# Nanobody mutations at the surface of an NlpC/P60 family protein

Target, an NlpC/P60 family protein from Succinivibrionaceae (possibly a single domain of it): MWLNHYLLIRHTPNGRKYPFLDCWGLVIEFYRRELGIELDDYTDFSIKDGYEKESERGGFMEVSGSEAEKGDVIAFFRHGQIFHVAVYLGRGEMLHTGLNRHARVEKIKSMQFVESRFYRYRDISLTACPEPQNCPC

Starting nanobody (VHH, 118 residues): QVQLVESGGGLVQAGGSLRLSCVVSGSISDLYVVGWYRQAPGKQRELVAAISADGSTAYVDSVKGRFTISKDNAKKTVYLQMNSLKPEDTADYFCNLEDASNDDLDVWGQGTQVTVSS

Structure prediction before any mutation:
């Protein structure tokens, strides 16, 4: 199962070297491996400050939860500040690591009392890459 | 109901080899991860290597090329083959099982001591 690769991830603050990754590191790993996309090392900046401040570099645009698709990024906010991110898997499920736990699949609704927003990478869709592994889409 | 029993630790000279075993008893799903961790005195427990149900593996850099994690499904056993041992590998070694489909099942063994003398 392709999911097993991500379940090996051990949450590591500021981690960027597989399998030692933080929540952003997991997103980068998913995008590189499944989508063939090399996300900038500024992903914290592009999500934290909102997509509008990064319009010239490309990146993520917000989509509605009803339009969210597998591969979209979920950002979680507390008191207006982003504190966590995940990869949307569809059907209300997310792949993530952090919040004092290693990588896992959970329902988004398990995140009680937090605001979530969905972000789609510009110019890439999951259906446009027939072989996500090692595939520049 | 899930239990882990480690064995295979001991005293070995630098450059030597040991094989640790972790026997898993009880019922587990197809979405498990077994990890070998180690803890030296005064240090935090750290991951050494992990193996998933489908046989995918991951290693910390300090052991890559020297340690190999593997499993035998028939014996329900996970192994850590440790070669080219160094004094800095001295630690208590623990196996851990996480079963993602069983409500945060997270089980630890009792540990087995590895001592590498110079």
């Amino acid at each position: 199962m392709w999911l097993n690769h991500y379940l090996l991830i051990r949450h590591t603050p500021n981690g960027r070297k597989y399998p030692f990754l933080d929540c952003w590191g997991l997103v980068i790993e998913f995008y590189r491996r499944e989508l063939g996309i090399e996300l900038d090392d500024y992903t914290d900046f592009s999500i934290k400050d909102g997509y509008e401040k990064e319009s010239e570099r490309g990146g993520f645009m917000e989509v509605s939860g009803s339009e969210a698709e597998k591969g979209d990024v979920i950002a979680f906010f507390r008191h207006g500040q982003i504190f966590h991110v995940a990869v949307y898997l569809g059907r209300g499920e997310m792949l993530h690591t952090g919040l004092n736990r290693h990588a896992r699949v959970e329902k988004i609704k398990s995140m009680q009392f937090v605001e979530s927003r969905f972000y789609r990478y510009r110019d890439i869709s999951l259906t446009a890459c027939p072989e996500p592994q090692n595939c520049p889409c | 109901q899930v239990q882990l029993v480690e064995s295979g630790g001991g005293l070995v000279q630098a450059g030597g080899s040991l094989r640790l075993s972790c026997v898993v008893s009880g019922s587990i799903s197809d979405l498990y991860v077994v990890g070998w961790y180690r803890q030296a005195p005064g240090k935090q427990r750290e991951l050494v290597a992990a193996i998933s149900a489908d046989g995918s593996t991951a290693y910390v850099d300090s052991v890559k090329g020297r340690f190999t994690i593997s499993k035998d499904n028939a014996k329900k056993t996970v192994y850590l083959q440790m070669n080219s041992l160094k004094p800095e590998d001295t630690a208590d070694y623990f196996c851990n099982l996480e079963d993602a489909s069983n409500d945060d099942l997270d089980v630890w063994g009792q540990g087995t001591q590895v001592t590498v003398s110079s």

The site comprised a helical stretch near the target's N-terminus (N4, L7, L8), nearby loops (M1, R10, K17, P19, F20) and the segment from R101 to E106. Initially, the nanobody's CDR1 and CDR2 lay against the helix, its framework reached the loops, and E98 in CDR3 formed a salt bridge with target R10. All structures and outcomes here are computational predictions, with no experimental confirmation.

Each mutant was built on, and compared with, the best design so far, called the reference. Numbering is sequential along each chain, and residues belong to the nanobody unless marked as the target's.

## A53W + E98R + D104G

Mutant A53W + E98R + D104G showed greatly diminished predicted binding. It could not be placed reliably on the target. In the reference, A53 of CDR2 grazed target N4, while D104 of CDR3 had no stable partner. E98R put a positive charge where the salt bridge to target R10 had been, a plausible source of repulsion, although the three effects could not be separated.

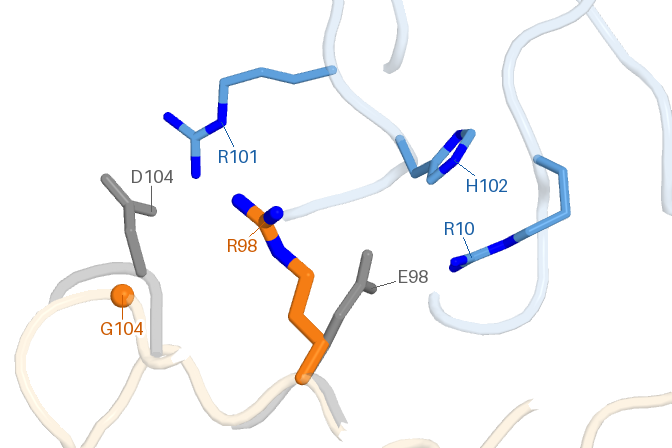
E98R and D104G, overlaid on the reference pose near target R10, R101 and H102, with old side chains gray, new ones orange and target residues blue. The close-ups each come from a single predicted structure, whose polar contacts are dashed; the description keeps to bonds found in a majority of the models.

## A58V

With A58V included, the nanobody was predicted to outbind the reference. In CDR2, A58 had rested against target P19, whereas valine also reached target L8 and Y18. Its branched nonpolar side chain probably filled more of the hydrophobic space between helix and loop. This mutant became the reference.

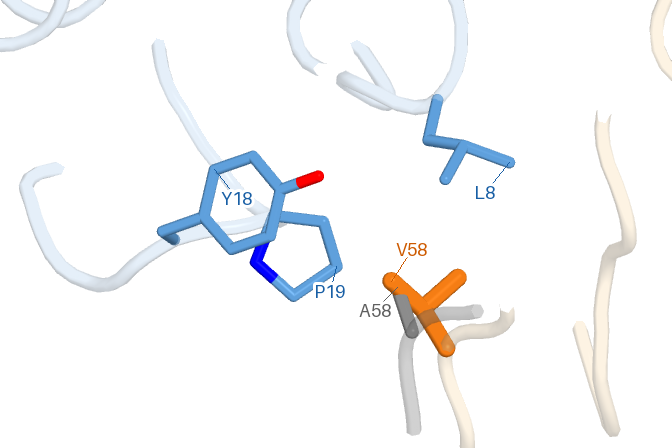
A58V beside target L8, Y18 and P19.

## S56T

Set against the reference, S56T was about equivalent in predicted binding. The added methyl group turned a marginal CDR2 contact with target L8 into closer packing, but framework Y37 lost a hydrogen bond to target R10. Gain and loss may have cancelled, and the mutation was not kept.

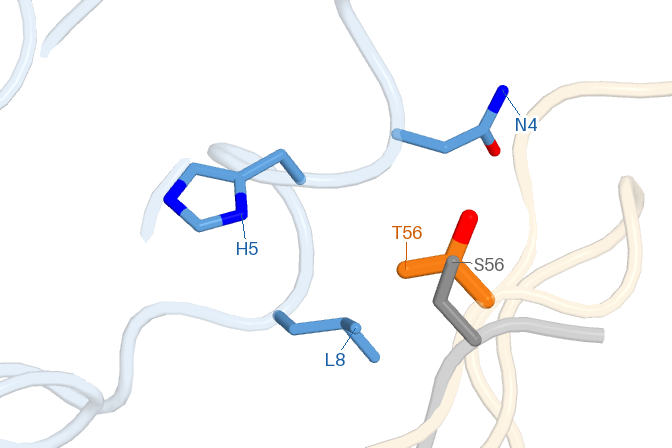
S56T beside target N4, H5 and L8.

## A50L + D54Y + S101T

The predicted consequence of A50L + D54Y + S101T was weakened binding. In CDR2, A50 had only skirted target L8, while leucine lay against both target L8 and R10. Y54 stayed against target N4, as aspartate had, and T101 in CDR3 gained a faint contact with target V105.

Meanwhile, Y37 and L47 lost their contacts with target R10, and S52 lost its packing with target L8. The leucine may have displaced these neighbours, but it was not tested alone. The reference was retained.

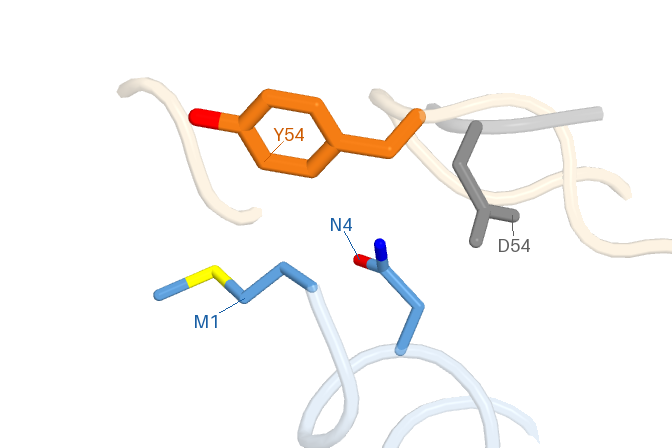
D54Y beside target M1 and N4.

## E98Y

E98Y was examined next, and predicted binding was diminished by it. Tyrosine settled against target H102 and R104, but the salt bridge with target R10 was gone. Aromatic packing apparently could not replace the charge pair, and E98 was retained.

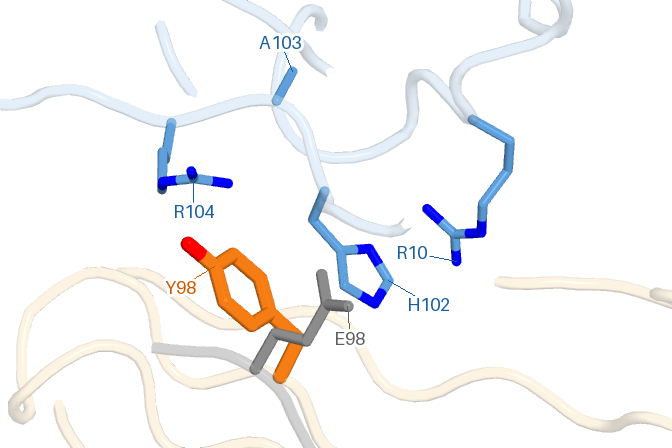
E98Y among target R10, H102, A103 and R104.

## E98L

Introducing E98L lowered predicted binding. Leucine exchanged the salt bridge for contact with target H102, while D104 gained packing and a salt bridge with target R104. Even that new charge pair did not compensate, which suggested a specific need for a carboxylate beside target R10. The mutation was discarded.

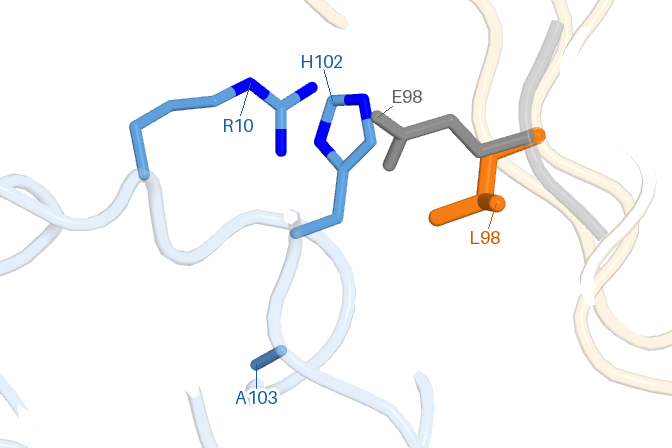
E98L among target R10, H102 and A103.

## D54Y + S56L + N102Y

Mutant D54Y + S56L + N102Y had sharply diminished predicted binding. No dependable bound arrangement emerged. In the reference, D54 lay against target N4, S56 brushed target L8, and N102 of CDR3 made no lasting contact. Two larger side chains in CDR2 may have crowded the helix. D54Y had now appeared in two unfavorable combinations, though never alone.

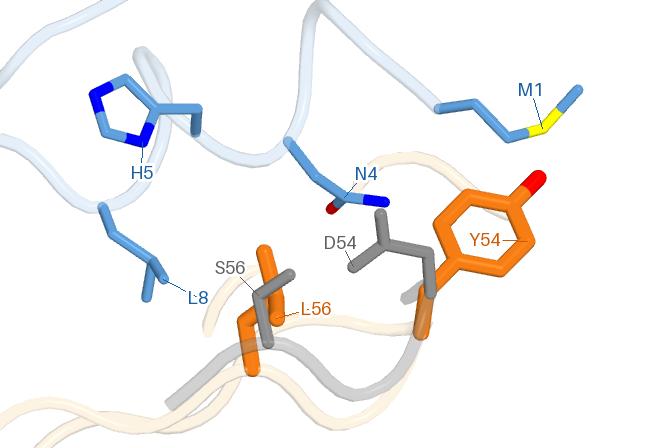
D54Y and S56L near target M1, N4, H5 and L8.

## A53T + A100E + N102Y

With A53T + A100E + N102Y present, the nanobody was expected to track the reference closely. T53 kept the hydrogen bond that A53 made to target N4 through its backbone, an interaction that needs no particular side chain. In CDR3, E100 preserved alanine's contact with target L7 and reached target R104 without forming a salt bridge. Position 102 still had no stable partner. The set was not adopted.

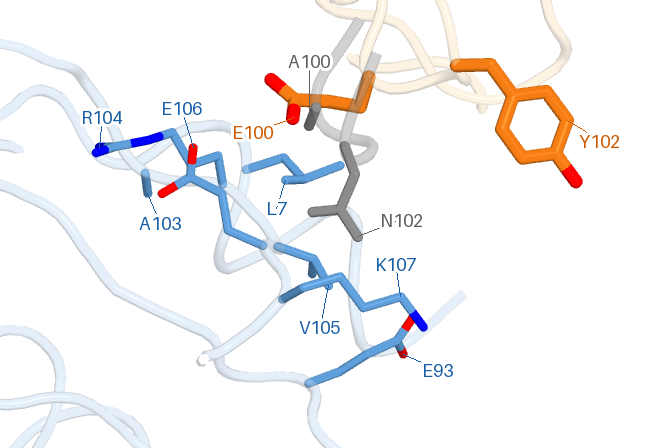
A100E and N102Y near target L7, E93 and A103 to K107.

## V34M + S52N + N102Y

Compared with the reference, V34M + S52N + N102Y gave better predicted binding. S52 had lain against target N4 and L8, whereas the longer asparagine hydrogen-bonded to the backbone of target N4. Positions 34 (CDR1) and 102 made no persistent target contact before or after.

Elsewhere, Y37 gained a hydrogen bond to target H102, D106 formed a salt bridge with target R101, and V58 exchanged target Y18 for F20. S52N offered the most direct explanation, but indirect effects of the other two could not be excluded. All three were carried into the new reference.

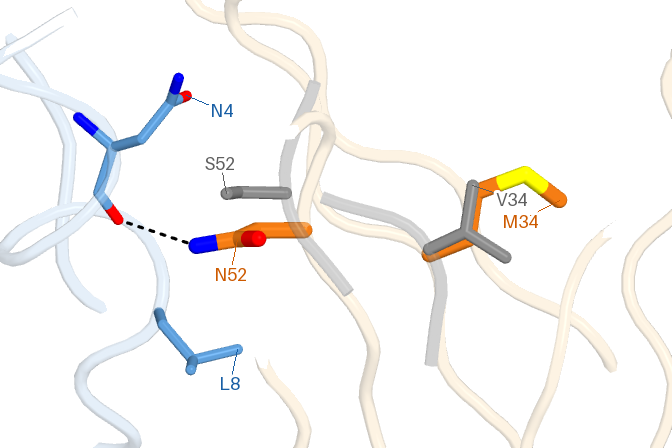
S52N and V34M, shown with target N4 and L8.

## N52R

The computed consequence of N52R was severely weakened binding. The asparagine's hydrogen bond to the backbone of target N4 gave way to a model with no credible pose. Arginine can also donate hydrogen bonds, but it was probably too long for a position so close to the helix, and its charge would suit target L7 and L8 poorly. N52 was retained.

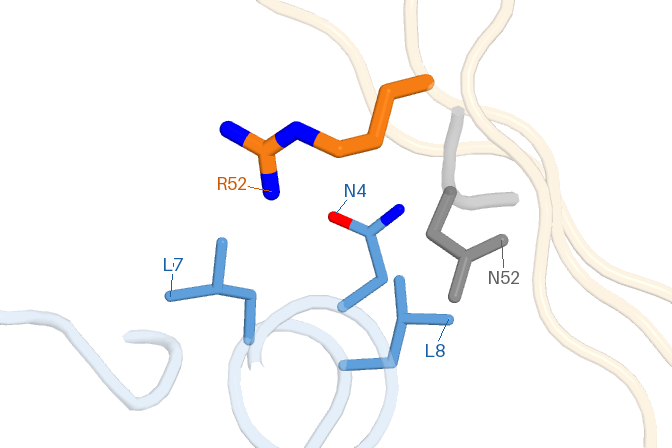
N52R beside target N4, L7 and L8.

## D30S

When D30S was examined, predicted binding was strongly diminished. D30 in CDR1 had made only a glancing contact with target N4, and serine made no stable one. N52 gained packing with target L8, but L31 lost target L3, V58 lost target F20, and the salt bridge between D106 and target R101 disappeared.

The local contact did not explain so large an effect. The aspartate may have helped to shape CDR1, and it was kept.

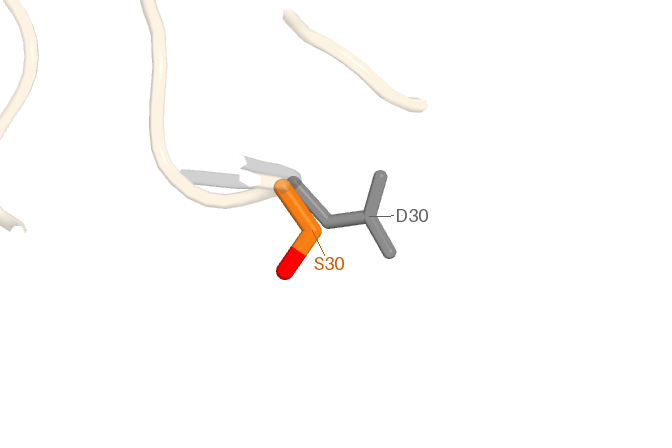
D30S, with no target residue near enough to be drawn.

## Y32F + S56F + V58R

Introducing Y32F + S56F + V58R lowered predicted binding substantially. The model found no convincing placement. Y32 of CDR1 and S56 had been at the fringes of target N4 and L8, respectively, whereas V58 sat against target L8, P19 and F20. A long, charged arginine in that hydrophobic patch was the likeliest cause, although F56 could also have crowded it. None was kept.

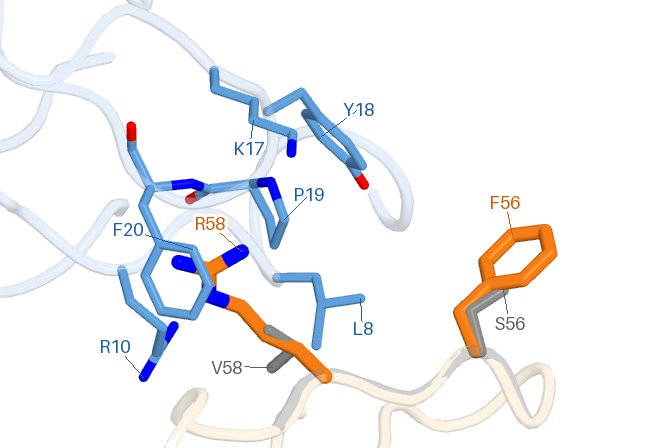
V58R and S56F, overlaid on the reference pose near target L8, R10 and K17 to F20.

## S56N

Mutant S56N showed enhanced predicted binding. Asparagine, like serine, only grazed target L8, so its own contacts did not account for the gain. Nearby, however, N52 gained packing with target L8 and D54 formed a hydrogen bond to target N4. Asparagine often supports tight turns and may have settled CDR2 against the helix. This mutant became the reference.

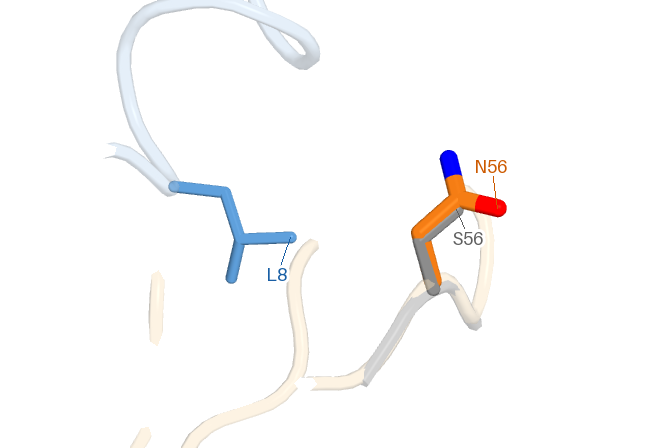
S56N beside target L8.

## Y32W + A50V + N52L

With Y32W + A50V + N52L included, the nanobody was predicted to underperform the reference by a wide margin. Its position on the target was left uncertain. Y32 and A50 had made slight contacts with target N4 and L8, respectively, and both were enlarged. Leucine at 52 resembled asparagine in size but could not reproduce its side-chain hydrogen bonding. Either crowding or the missing polar group could have been responsible, and the set was rejected.

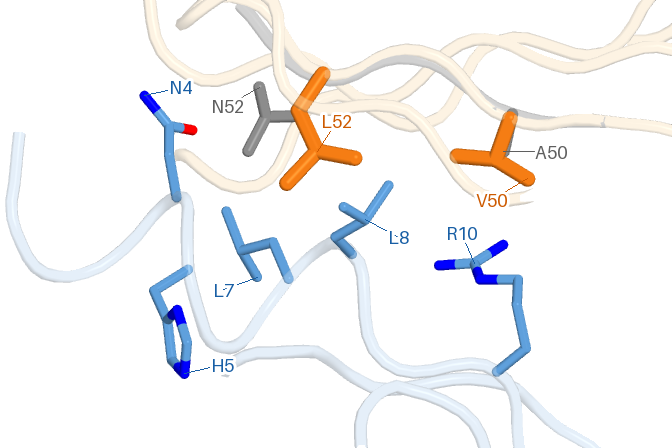
N52L and A50V, overlaid on the reference pose near target N4, H5, L7, L8 and R10.

## E98N

Relative to the reference, E98N was far worse in predicted binding. The shorter, neutral side chain lost the salt bridge to target R10 and made only weak contacts with target A103 and R104. Polarity alone therefore seemed no substitute for glutamate's charge and reach, and E98 was again retained.

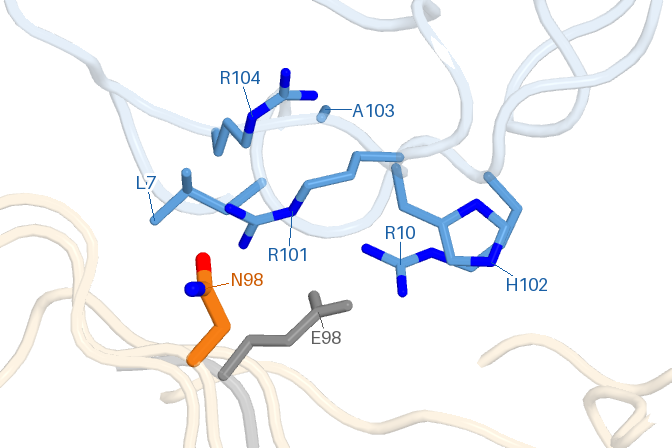
E98N among target L7, R10 and R101 to R104.

## Y32I + Y59R + D106R

The predicted consequence of Y32I + Y59R + D106R was greatly weakened binding. No trustworthy complex was obtained. The original residues had all made light contacts: Y32 with target N4, Y59 of CDR2 with target F20, and D106 of CDR3 with target R101. D106R brought a positive charge toward an arginine, but the loss of two aromatic rings might also have disturbed the nanobody's loops. The reference stood.

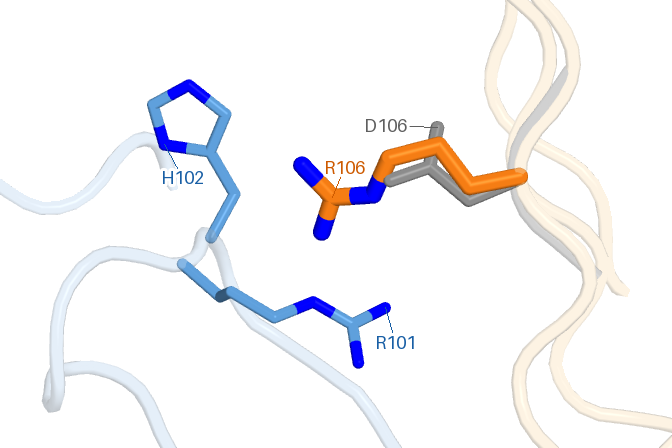
D106R, overlaid on the reference pose near target R101 and H102.

## A53L

A53L was then examined, and predicted binding was markedly diminished by it. Leucine remained as peripheral to target N4 as alanine had been. E98 gained contact with target H102, but D30 lost its backbone hydrogen bond to target N4, and N52 lost its packing with target L8. Since the smaller threonine had been tolerated in combination, leucine's extra bulk may have shifted the loops along the helix. A53 was kept.

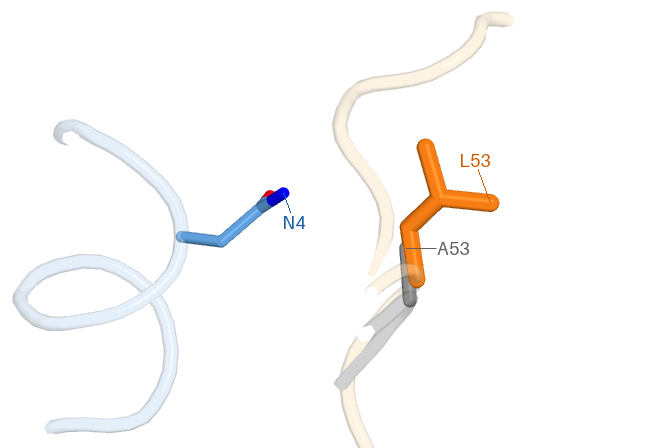
A53L beside target N4.

## L31A + N52D + N56S

Introducing L31A + N52D + N56S lowered predicted binding steeply. The mutant had no well-defined pose. L31A removed most of a CDR1 side chain that had nestled against target M1, L3 and L7. N52D replaced the amide beside the backbone of target N4 with a charged group unable to donate a hydrogen bond. N56S, at the edge of target L8, reversed an earlier gain. Each could have contributed, and none was adopted.

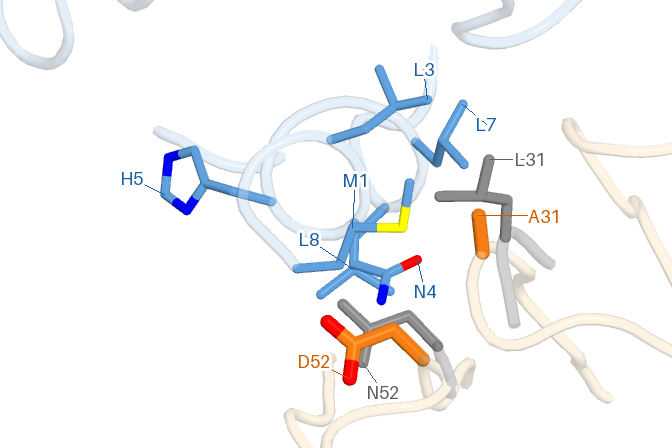
L31A and N52D near target M1, L3, N4, H5, L7 and L8.

## The final design

The best design overall carried V34M + S52N + S56N + A58V + N102Y. Its predicted binding was far better than that of the starting nanobody, although the interface was modelled with only moderate confidence.

Final sequence: QVQLVESGGGLVQAGGSLRLSCVVSGSISDLYVMGWYRQAPGKQRELVAAINADGNTVYVDSVKGRFTISKDNAKKTVYLQMNSLKPEDTADYFCNLEDASYDDLDVWGQGTQVTVSS

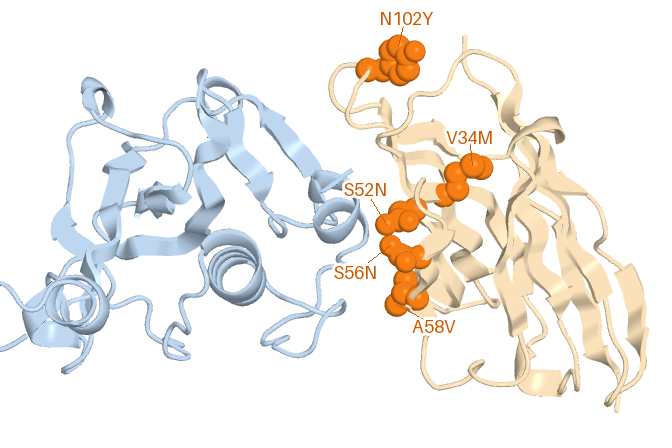
The whole final complex, with the target pale blue, the nanobody pale orange and the side chains that differ from the start as orange spheres.

## What the predictions favored at this target

The predictions favored glutamate at 98, paired with target R10, since aromatic, aliphatic and neutral polar replacements all fared worse. Framework Y37 and L47 also engaged that arginine. Nonpolar side chains covered the hydrophobic surface: L31 at target M1, L3 and L7, V33 at target L7 and L8, A100 at target L7, and V58 at target L8, P19 and F20. Of these, only the benefit of valine over alanine at 58 was isolated.

Around target N4, the models favored compact polar residues. N52 and D54 hydrogen-bonded there, N56 appeared to support them, and D30 mattered more than its light contact implied. In CDR3, acidic D104 paired with target R101 in the final model, though it also lay near the like-charged target E106.

The predictions argued against arginine at 52, leucine at 53, serine at 30 and removal of the charge at 98. Less certainly, because the evidence came from combinations, they disfavored larger residues at 50, 54 and, beyond asparagine's size, 56, as well as arginine at 58 or 106. Added packing did not pay in mutants that lost the salt bridge to target R10 or loosened CDR2's fit against the helix.